Scientist: The site on small ribosomal subunit protein uS8c mixes charged and hydrophobic side chains across a helix and neighboring strands. How does a nanobody accommodate both kinds?

The target is: MDTIANLITSIRNAYIVDKKIVRVTATRTNENIGRILLQEGFIKSIREHKDGQKSFLIFTLKYRKKKEKRITLKRISKPGRKIYSDFPNMPKVLGGMGIAIVSTSRGIMTDREARQKKIGGEILCYVW

The starting nanobody is: AVQLQASGGGFVQPGGSLRLSCAASGFTFSTYIMGWFRQAPGKEREFVSAIWFTGGLIYYADSVKGRFTISRDNSKNTVYLQMNSLRAEDTATYYCAAGKQITPYMREEREYDYWGQGTQVTVSS

The predicted pose of the binder on its target:
């Protein structure tokens, strides 16, 4: 199962039906992606919900009257076809208006953080 | 009734170490973010550290990064703060806090729902 694809689909579907929350499995990857989305201002909050033995993350989406800043996520790296970049060639999403989420040897971070730390990694998704 | 019981404070020399503990009851500990704040006399309460639900993500104030380590044990409903390389400016009452959710404002005390009574840490020669 592709956890990142499931996350992207869940967010897109929530926006289509005007839901305020998205429920995803509480994995380390989803925690780190959620942290970045919150840190970069794409979502309002994160909480945890336990349902028996299973843990879920609840992301609260941002909505505005004009719906500007509705997020778009594009999956880049896939389990069977991973995409890597070194830090000098790390792409800027929309000239820096968006972000790339990158998995590095020092953790999951933004393209800006990766360039600052001078490390490359696997490009997981773009967010704008 | 919700209780957060902070302990482990004391008197220590500069460069020394202390380990604070905060035992929680009355709520589902494993679904709360846990944080530490501190307040020196005559100053506002300031953020020290926070730890996510599972302990996988951790935040520190710049002033304590590299010296303090937050951890949690969900089986014991307890959050810890290991304080190393203590300095005089670390002297304060340390408070633990619990929040239901993570927002961009989690460094602000108003984002936390429950608070402990505090434990005094004094760093002096």
């Amino acid at each position: 199962m592709d956890t990142i694809a499931n996350l992207i689909t869940s967010i897109r579907n929530a926006y289509i039906v005007d839901k305020k929350i998205v429920r995803v499995t509480a994995t380390r990857t989803n925690e780190n992606i959620g942290r970045i989305l919150l840190q970069e201002g794409f979502i309002k909050s994160i909480r945890e919900h336990k349902d028996g033995q299973k843990s879920f993350l609840i992301f609260t989406l941002k909505y505005r009257k004009k719906k500007e800043k509705r997020i778009t996520l594009k999956r880049i790296s896939k389990p069977g076809r991973k995409i890597y970049s070194d830090f000098p060639n790390m792409p800027k999403v929309l000239g820096g208006m968006g972000i790339a989420i990158v998995s590095t040897s020092r953790g999951i971070m933004t393209d800006r953080e990766a360039r600052q730390k001078k490390i490359g990694g696997e490009i997981l998704c773009y967010v704008w | 009734a919700v209780q957060l019981q902070a302990s482990g404070g004391g008197f220590v020399q500069p460069g020394g170490s202390l380990r604070l503990s905060c035992a929680a009851s009355g709520f589902t500990f494993s679904t709360y973010i846990m944080g530490w704040f501190r307040q020196a006399p005559g100053k506002e309460r300031e953020f020290v550290s926070a730890i996510w639900f599972t302990g996988g993500l951790i935040y520190y104030a710049d002033s304590v990064k590299g010296r303090f380590t937050i951890s949690r044990d969900n089986s014991k409903n307890t959050v810890y703060l290991q304080m190393n390389s203590l300095r005089a400016e670390d002297t304060a009452t340390y408070y633990c806090a619990a929040g239901k959710q993570i927002t961009p404002y989690m460094r602000e005390e108003r984002e936390y729902d429950y608070w402990g009574q505090g434990t005094q840490v004094t760093v002096s020669s």

Colleague: The structures and outcomes here are all computed predictions about the interface, not measurements. Numbering runs sequentially along each chain rather than following an antibody scheme. Initially, the binder's CDR2 spans helix and strand, CDR3 sits by target L38 and S45 to R47, and CDR1 meets target K50.

Scientist: What does I to L at position 102, in CDR3, do?

Colleague: Predicted affinity decreases. I102 rests against target L38 and shares a backbone hydrogen bond with target I46, whereas the mutant has no reliable placement. Leucine branches farther from the backbone, so the problem may be shape.

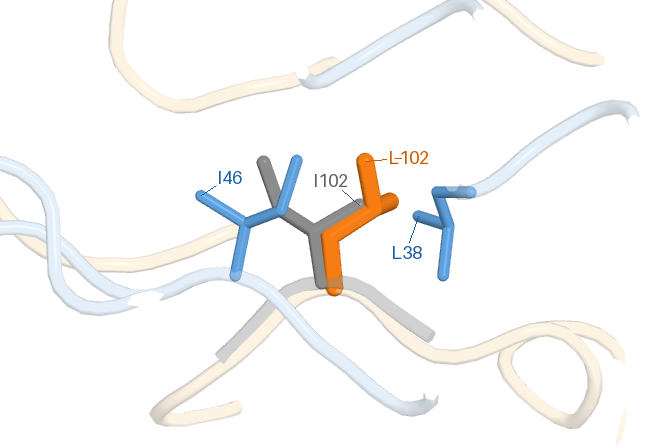
I to L at position 102, with the old side chain gray, the new one orange, and target L38 and I46 blue. Each close-up shows one of several predicted models, with close polar atoms joined by dashes; the discussion ignores those that don't recur across predictions.

Scientist: And F to R at position 53, in CDR2?

Colleague: It ranks lower. F53 lies against target R47 and E48, and with arginine the binding arrangement becomes uncertain. A flexible, charged chain probably replaces the flat ring poorly.

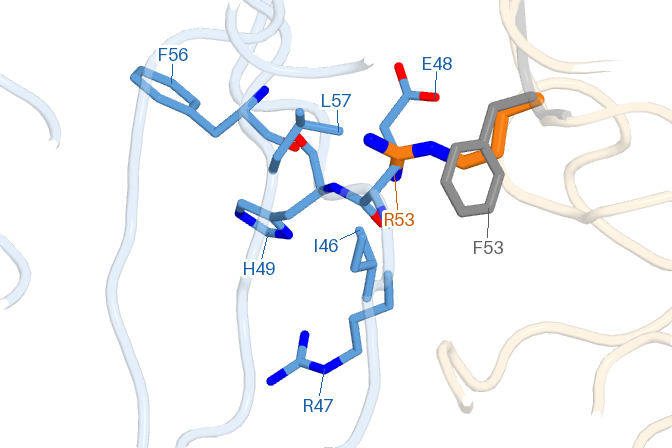
F to R at position 53, overlaid on the earlier pose, with target I46, R47, E48 and L57.

Scientist: What about T to D at position 103, in CDR3?

Colleague: That ranks worse. T103 only grazes target L38, K44 and S45, yet the mutant cannot be placed with confidence. Such light contacts do not explain the loss.

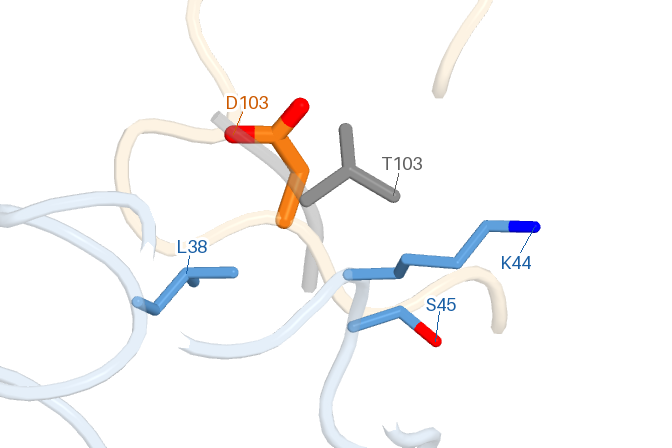
T to D at position 103, overlaid on the earlier pose, with target L38, K44 and S45.

Scientist: Next door, P to F at position 104?

Colleague: The mutant ranks lower. P104 sits against target L38, and phenylalanine leaves the complex ill-defined. The loop may need proline's rigidity, or lack room for a large ring.

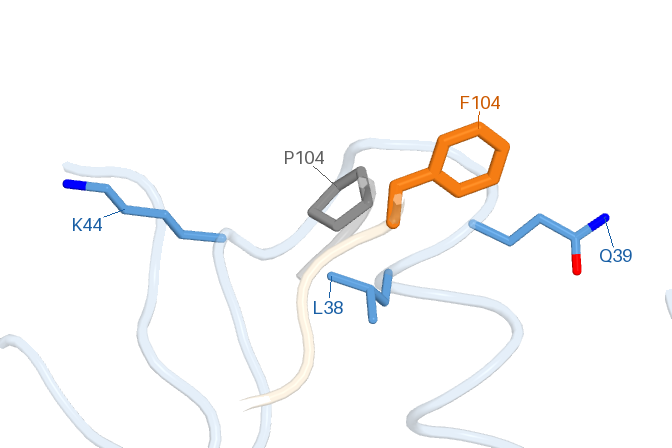
P to F at position 104, with target L38, Q39 and K44.

Scientist: How does I to H at position 102 fare?

Colleague: It ranks worse. Isoleucine's contacts with target L38 and I46 give way to an uncertain fit. A polar ring plausibly makes a poor partner for the target's leucine.

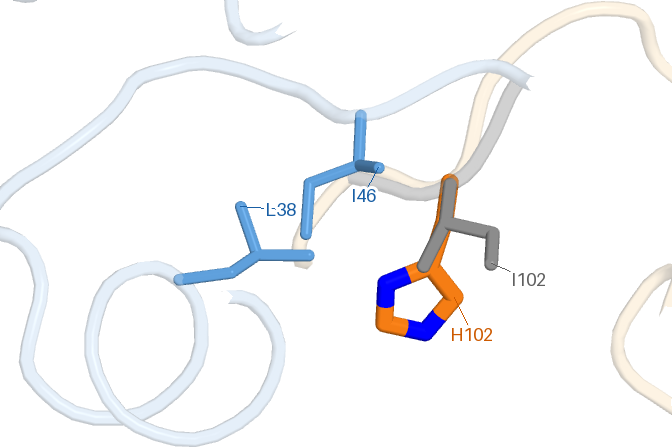
I to H at position 102, beside target L38 and I46.

Scientist: And T to I at position 54, in CDR2?

Colleague: The ranking is essentially unchanged, so the start remains the working design. Threonine's hydrogen bond to target E31 is exchanged for packing against target A26 and E31, and the two may roughly balance.

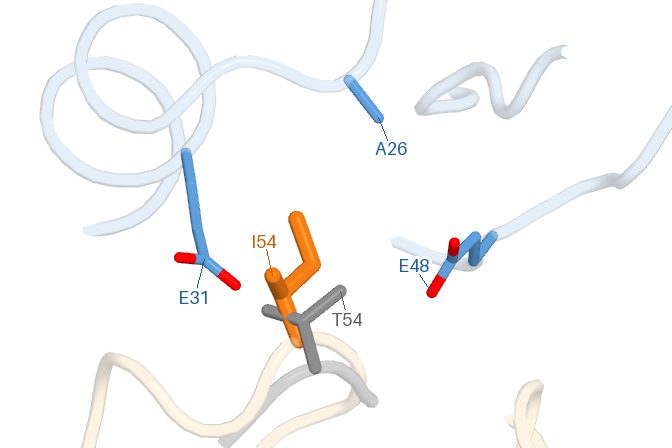
T to I at position 54, with target A26, E31 and E48.

Scientist: What happens with F to P at position 53?

Colleague: Predicted affinity decreases. The ring that covers target R47 and E48 is gone, and no dependable arrangement emerges. Proline offers less surface and may also distort the loop.

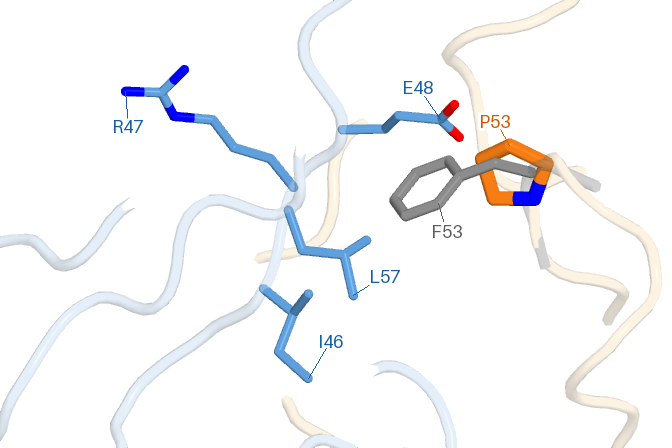
F to P at position 53, overlaid on the earlier pose, with target I46, R47, E48 and L57.

Scientist: And I to V at position 102?

Colleague: This ranks higher and becomes the working design. V102 keeps the packing with target L38 and the backbone bond to target I46, while binder S30 gains a hydrogen bond to target K50. Valine branches near the backbone like isoleucine but is one carbon smaller. Set beside leucine and histidine, that suggests a snug spot suited to a compact hydrophobic group.

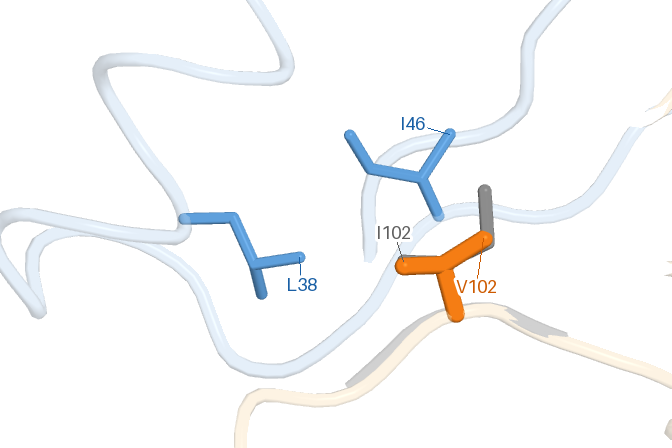
I to V at position 102, beside target L38 and I46.

Scientist: From there, what about T to E at position 103?

Colleague: Predicted affinity decreases sharply. Threonine merely brushes target L38, K44 and S45, but with glutamate the binder's placement is unreliable. Both acidic replacements rank lower, so negative charge may be unwelcome despite the nearby lysine, or threonine may support the loop's shape.

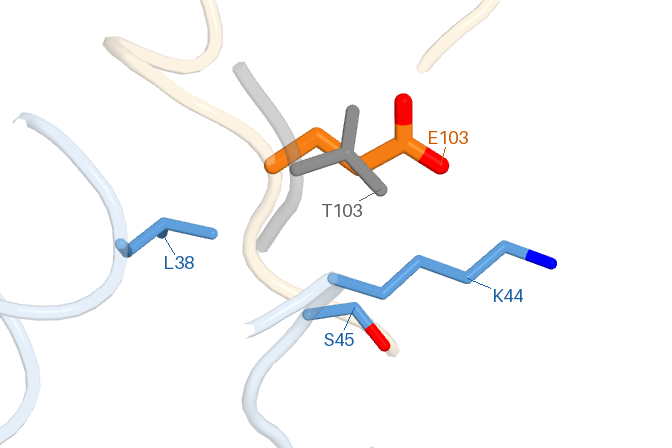
T to E at position 103, with target L38, K44 and S45.

Scientist: And K to G at position 100, also in CDR3?

Colleague: It ranks about level, and the working design keeps K100. Either residue scarcely reaches target R47, so the lysine side chain seems to contribute little. Elsewhere, binder L57 picks up contact with target E31, without evident benefit.

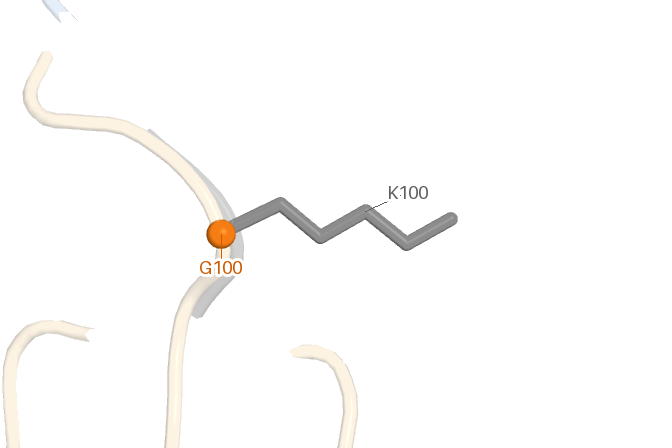
K to G at position 100, with no target residue close enough to draw.

Scientist: What does Y to R at position 59, in CDR2, do?

Colleague: The mutant ranks far worse. Y59 leans on target R35 at the start, but only skims R35 and Q39 in the working design. The arginine version has no trustworthy fit. Repulsion from target R35 is a possible reason.

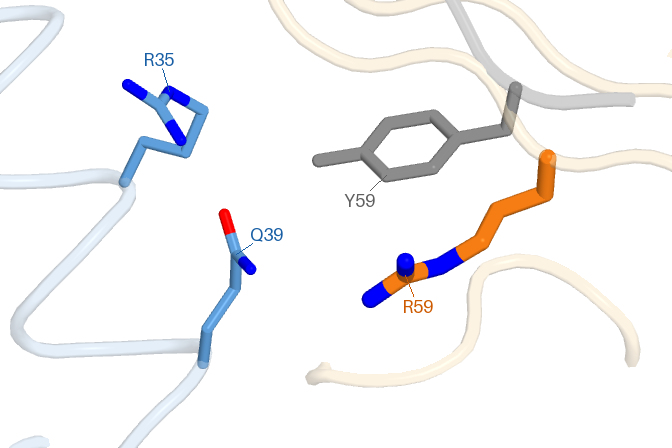
Y to R at position 59, with target R35 and Q39.

Scientist: In the same loop, W to V at position 52?

Colleague: There is a large decrease in predicted affinity. W52 reaches target E31 and R35 on the helix and I46 on the strand. Valine is presumably too small to bridge them, and the prediction settles on no clear complex.

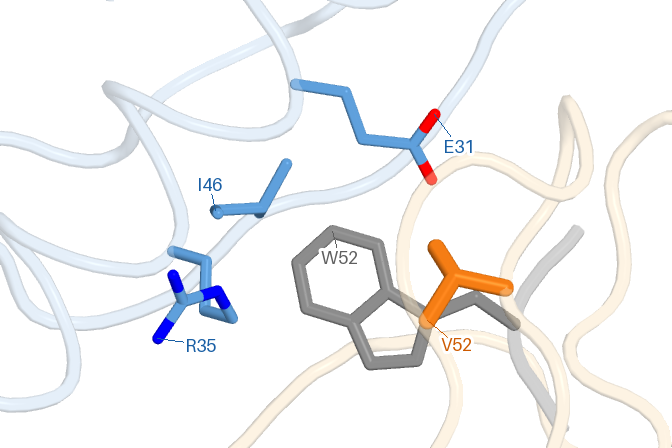
W to V at position 52, with target E31, R35 and I46.

Scientist: How about F to T at position 53?

Colleague: It ranks much lower. Without phenylalanine against target R47 and E48, the binder's position is doubtful. A small polar group probably cannot cover the carbon portions of those long side chains.

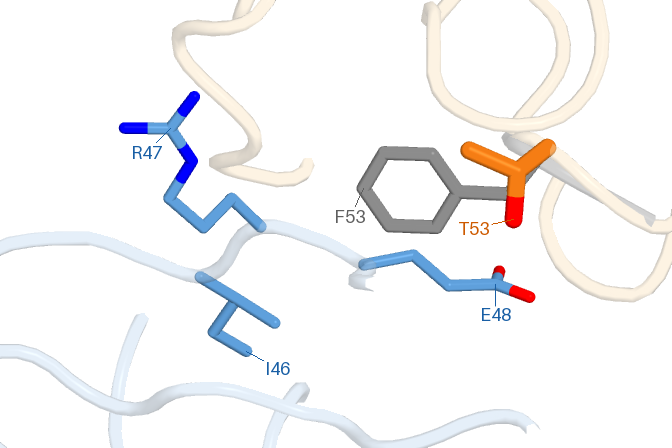
F to T at position 53, overlaid on the earlier pose, with target I46, R47 and E48.

Scientist: And T to S at position 54?

Colleague: Predicted affinity increases, and the change joins V102 in the working design. By this stage T54 makes only glancing contact with target E31 and E48, while serine hydrogen-bonds to E31. Binder F53 also gains packing against target L57, and the binder's own L57 against target E31. Dropping the methyl may let the hydroxyl approach more easily, an option that isoleucine, with no hydroxyl, lacks.

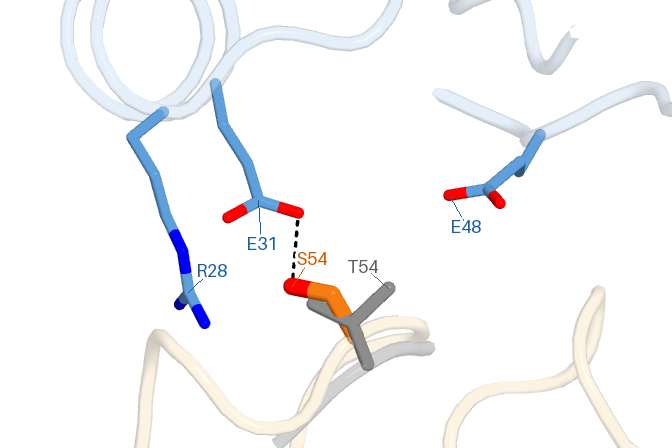
T to S at position 54, with target R28, E31 and E48.

Scientist: What about L to N at position 57 of the binder, in CDR2?

Colleague: That ranks far higher and is carried into the working design. Leucine simply rests against target E31 and R35. Asparagine keeps the R35 packing and forms hydrogen bonds to target E31, N32 and R35. Its amide can both donate and accept, which likely suits this polar helix face better than a hydrocarbon does.

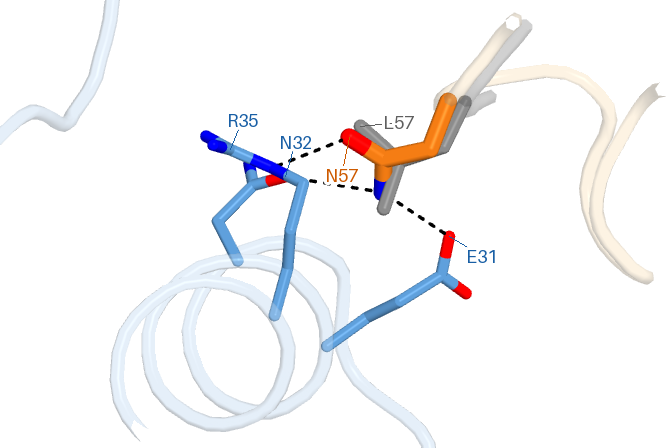
L to N at binder position 57, with target E31, N32 and R35.

Scientist: And F to V at position 53?

Colleague: Predicted affinity decreases steeply. F53 now contacts target I46, R47, E48 and L57, while valine yields no convincing placement. Hydrophobicity alone seems insufficient: together with arginine, proline and threonine, this points to a need for the broad ring.

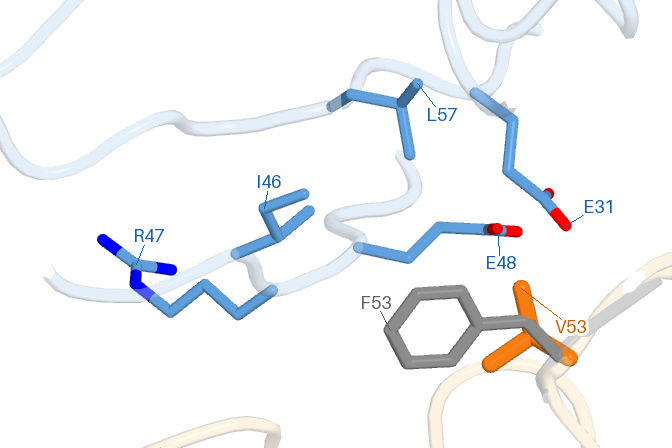
F to V at position 53, overlaid on the earlier pose, with target E31, I46, R47, E48 and L57.

Scientist: Which design ranks best overall?

Colleague: The one combining I to V at position 102, T to S at position 54 and L to N at position 57. It ranks far better than the start, and its interface is predicted with confidence.

Its sequence is: AVQLQASGGGFVQPGGSLRLSCAASGFTFSTYIMGWFRQAPGKEREFVSAIWFSGGNIYYADSVKGRFTISRDNSKNTVYLQMNSLRAEDTATYYCAAGKQVTPYMREEREYDYWGQGTQVTVSS

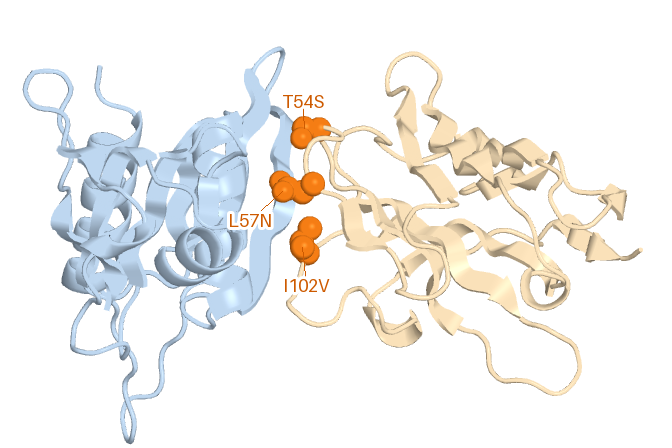
The final complex, with the target pale blue, the binder pale orange and side chains that differ from the start as orange spheres.

Scientist: So what does this target want from a binder?

Colleague: The predictions favor aromatic rings in CDR2, with W52 bridging helix and strand and F53 lying across the strands. Beside them, they favor small hydrogen-bonding groups: S54 for target E31, and especially N57 for target E31, N32 and R35. In CDR3, compact V102 and P104 meet target L38, and the V102 backbone pairs with target I46. Binder Q101 bonds to target S45 and binder T31 contacts target E48 and K50, though no mutant tests either.

They disfavor losing the rings at binder positions 52 and 53, leucine or histidine at 102, and phenylalanine at 104. They also argue against acids at 103 and arginine at 59, even though the residues there touch the target only lightly.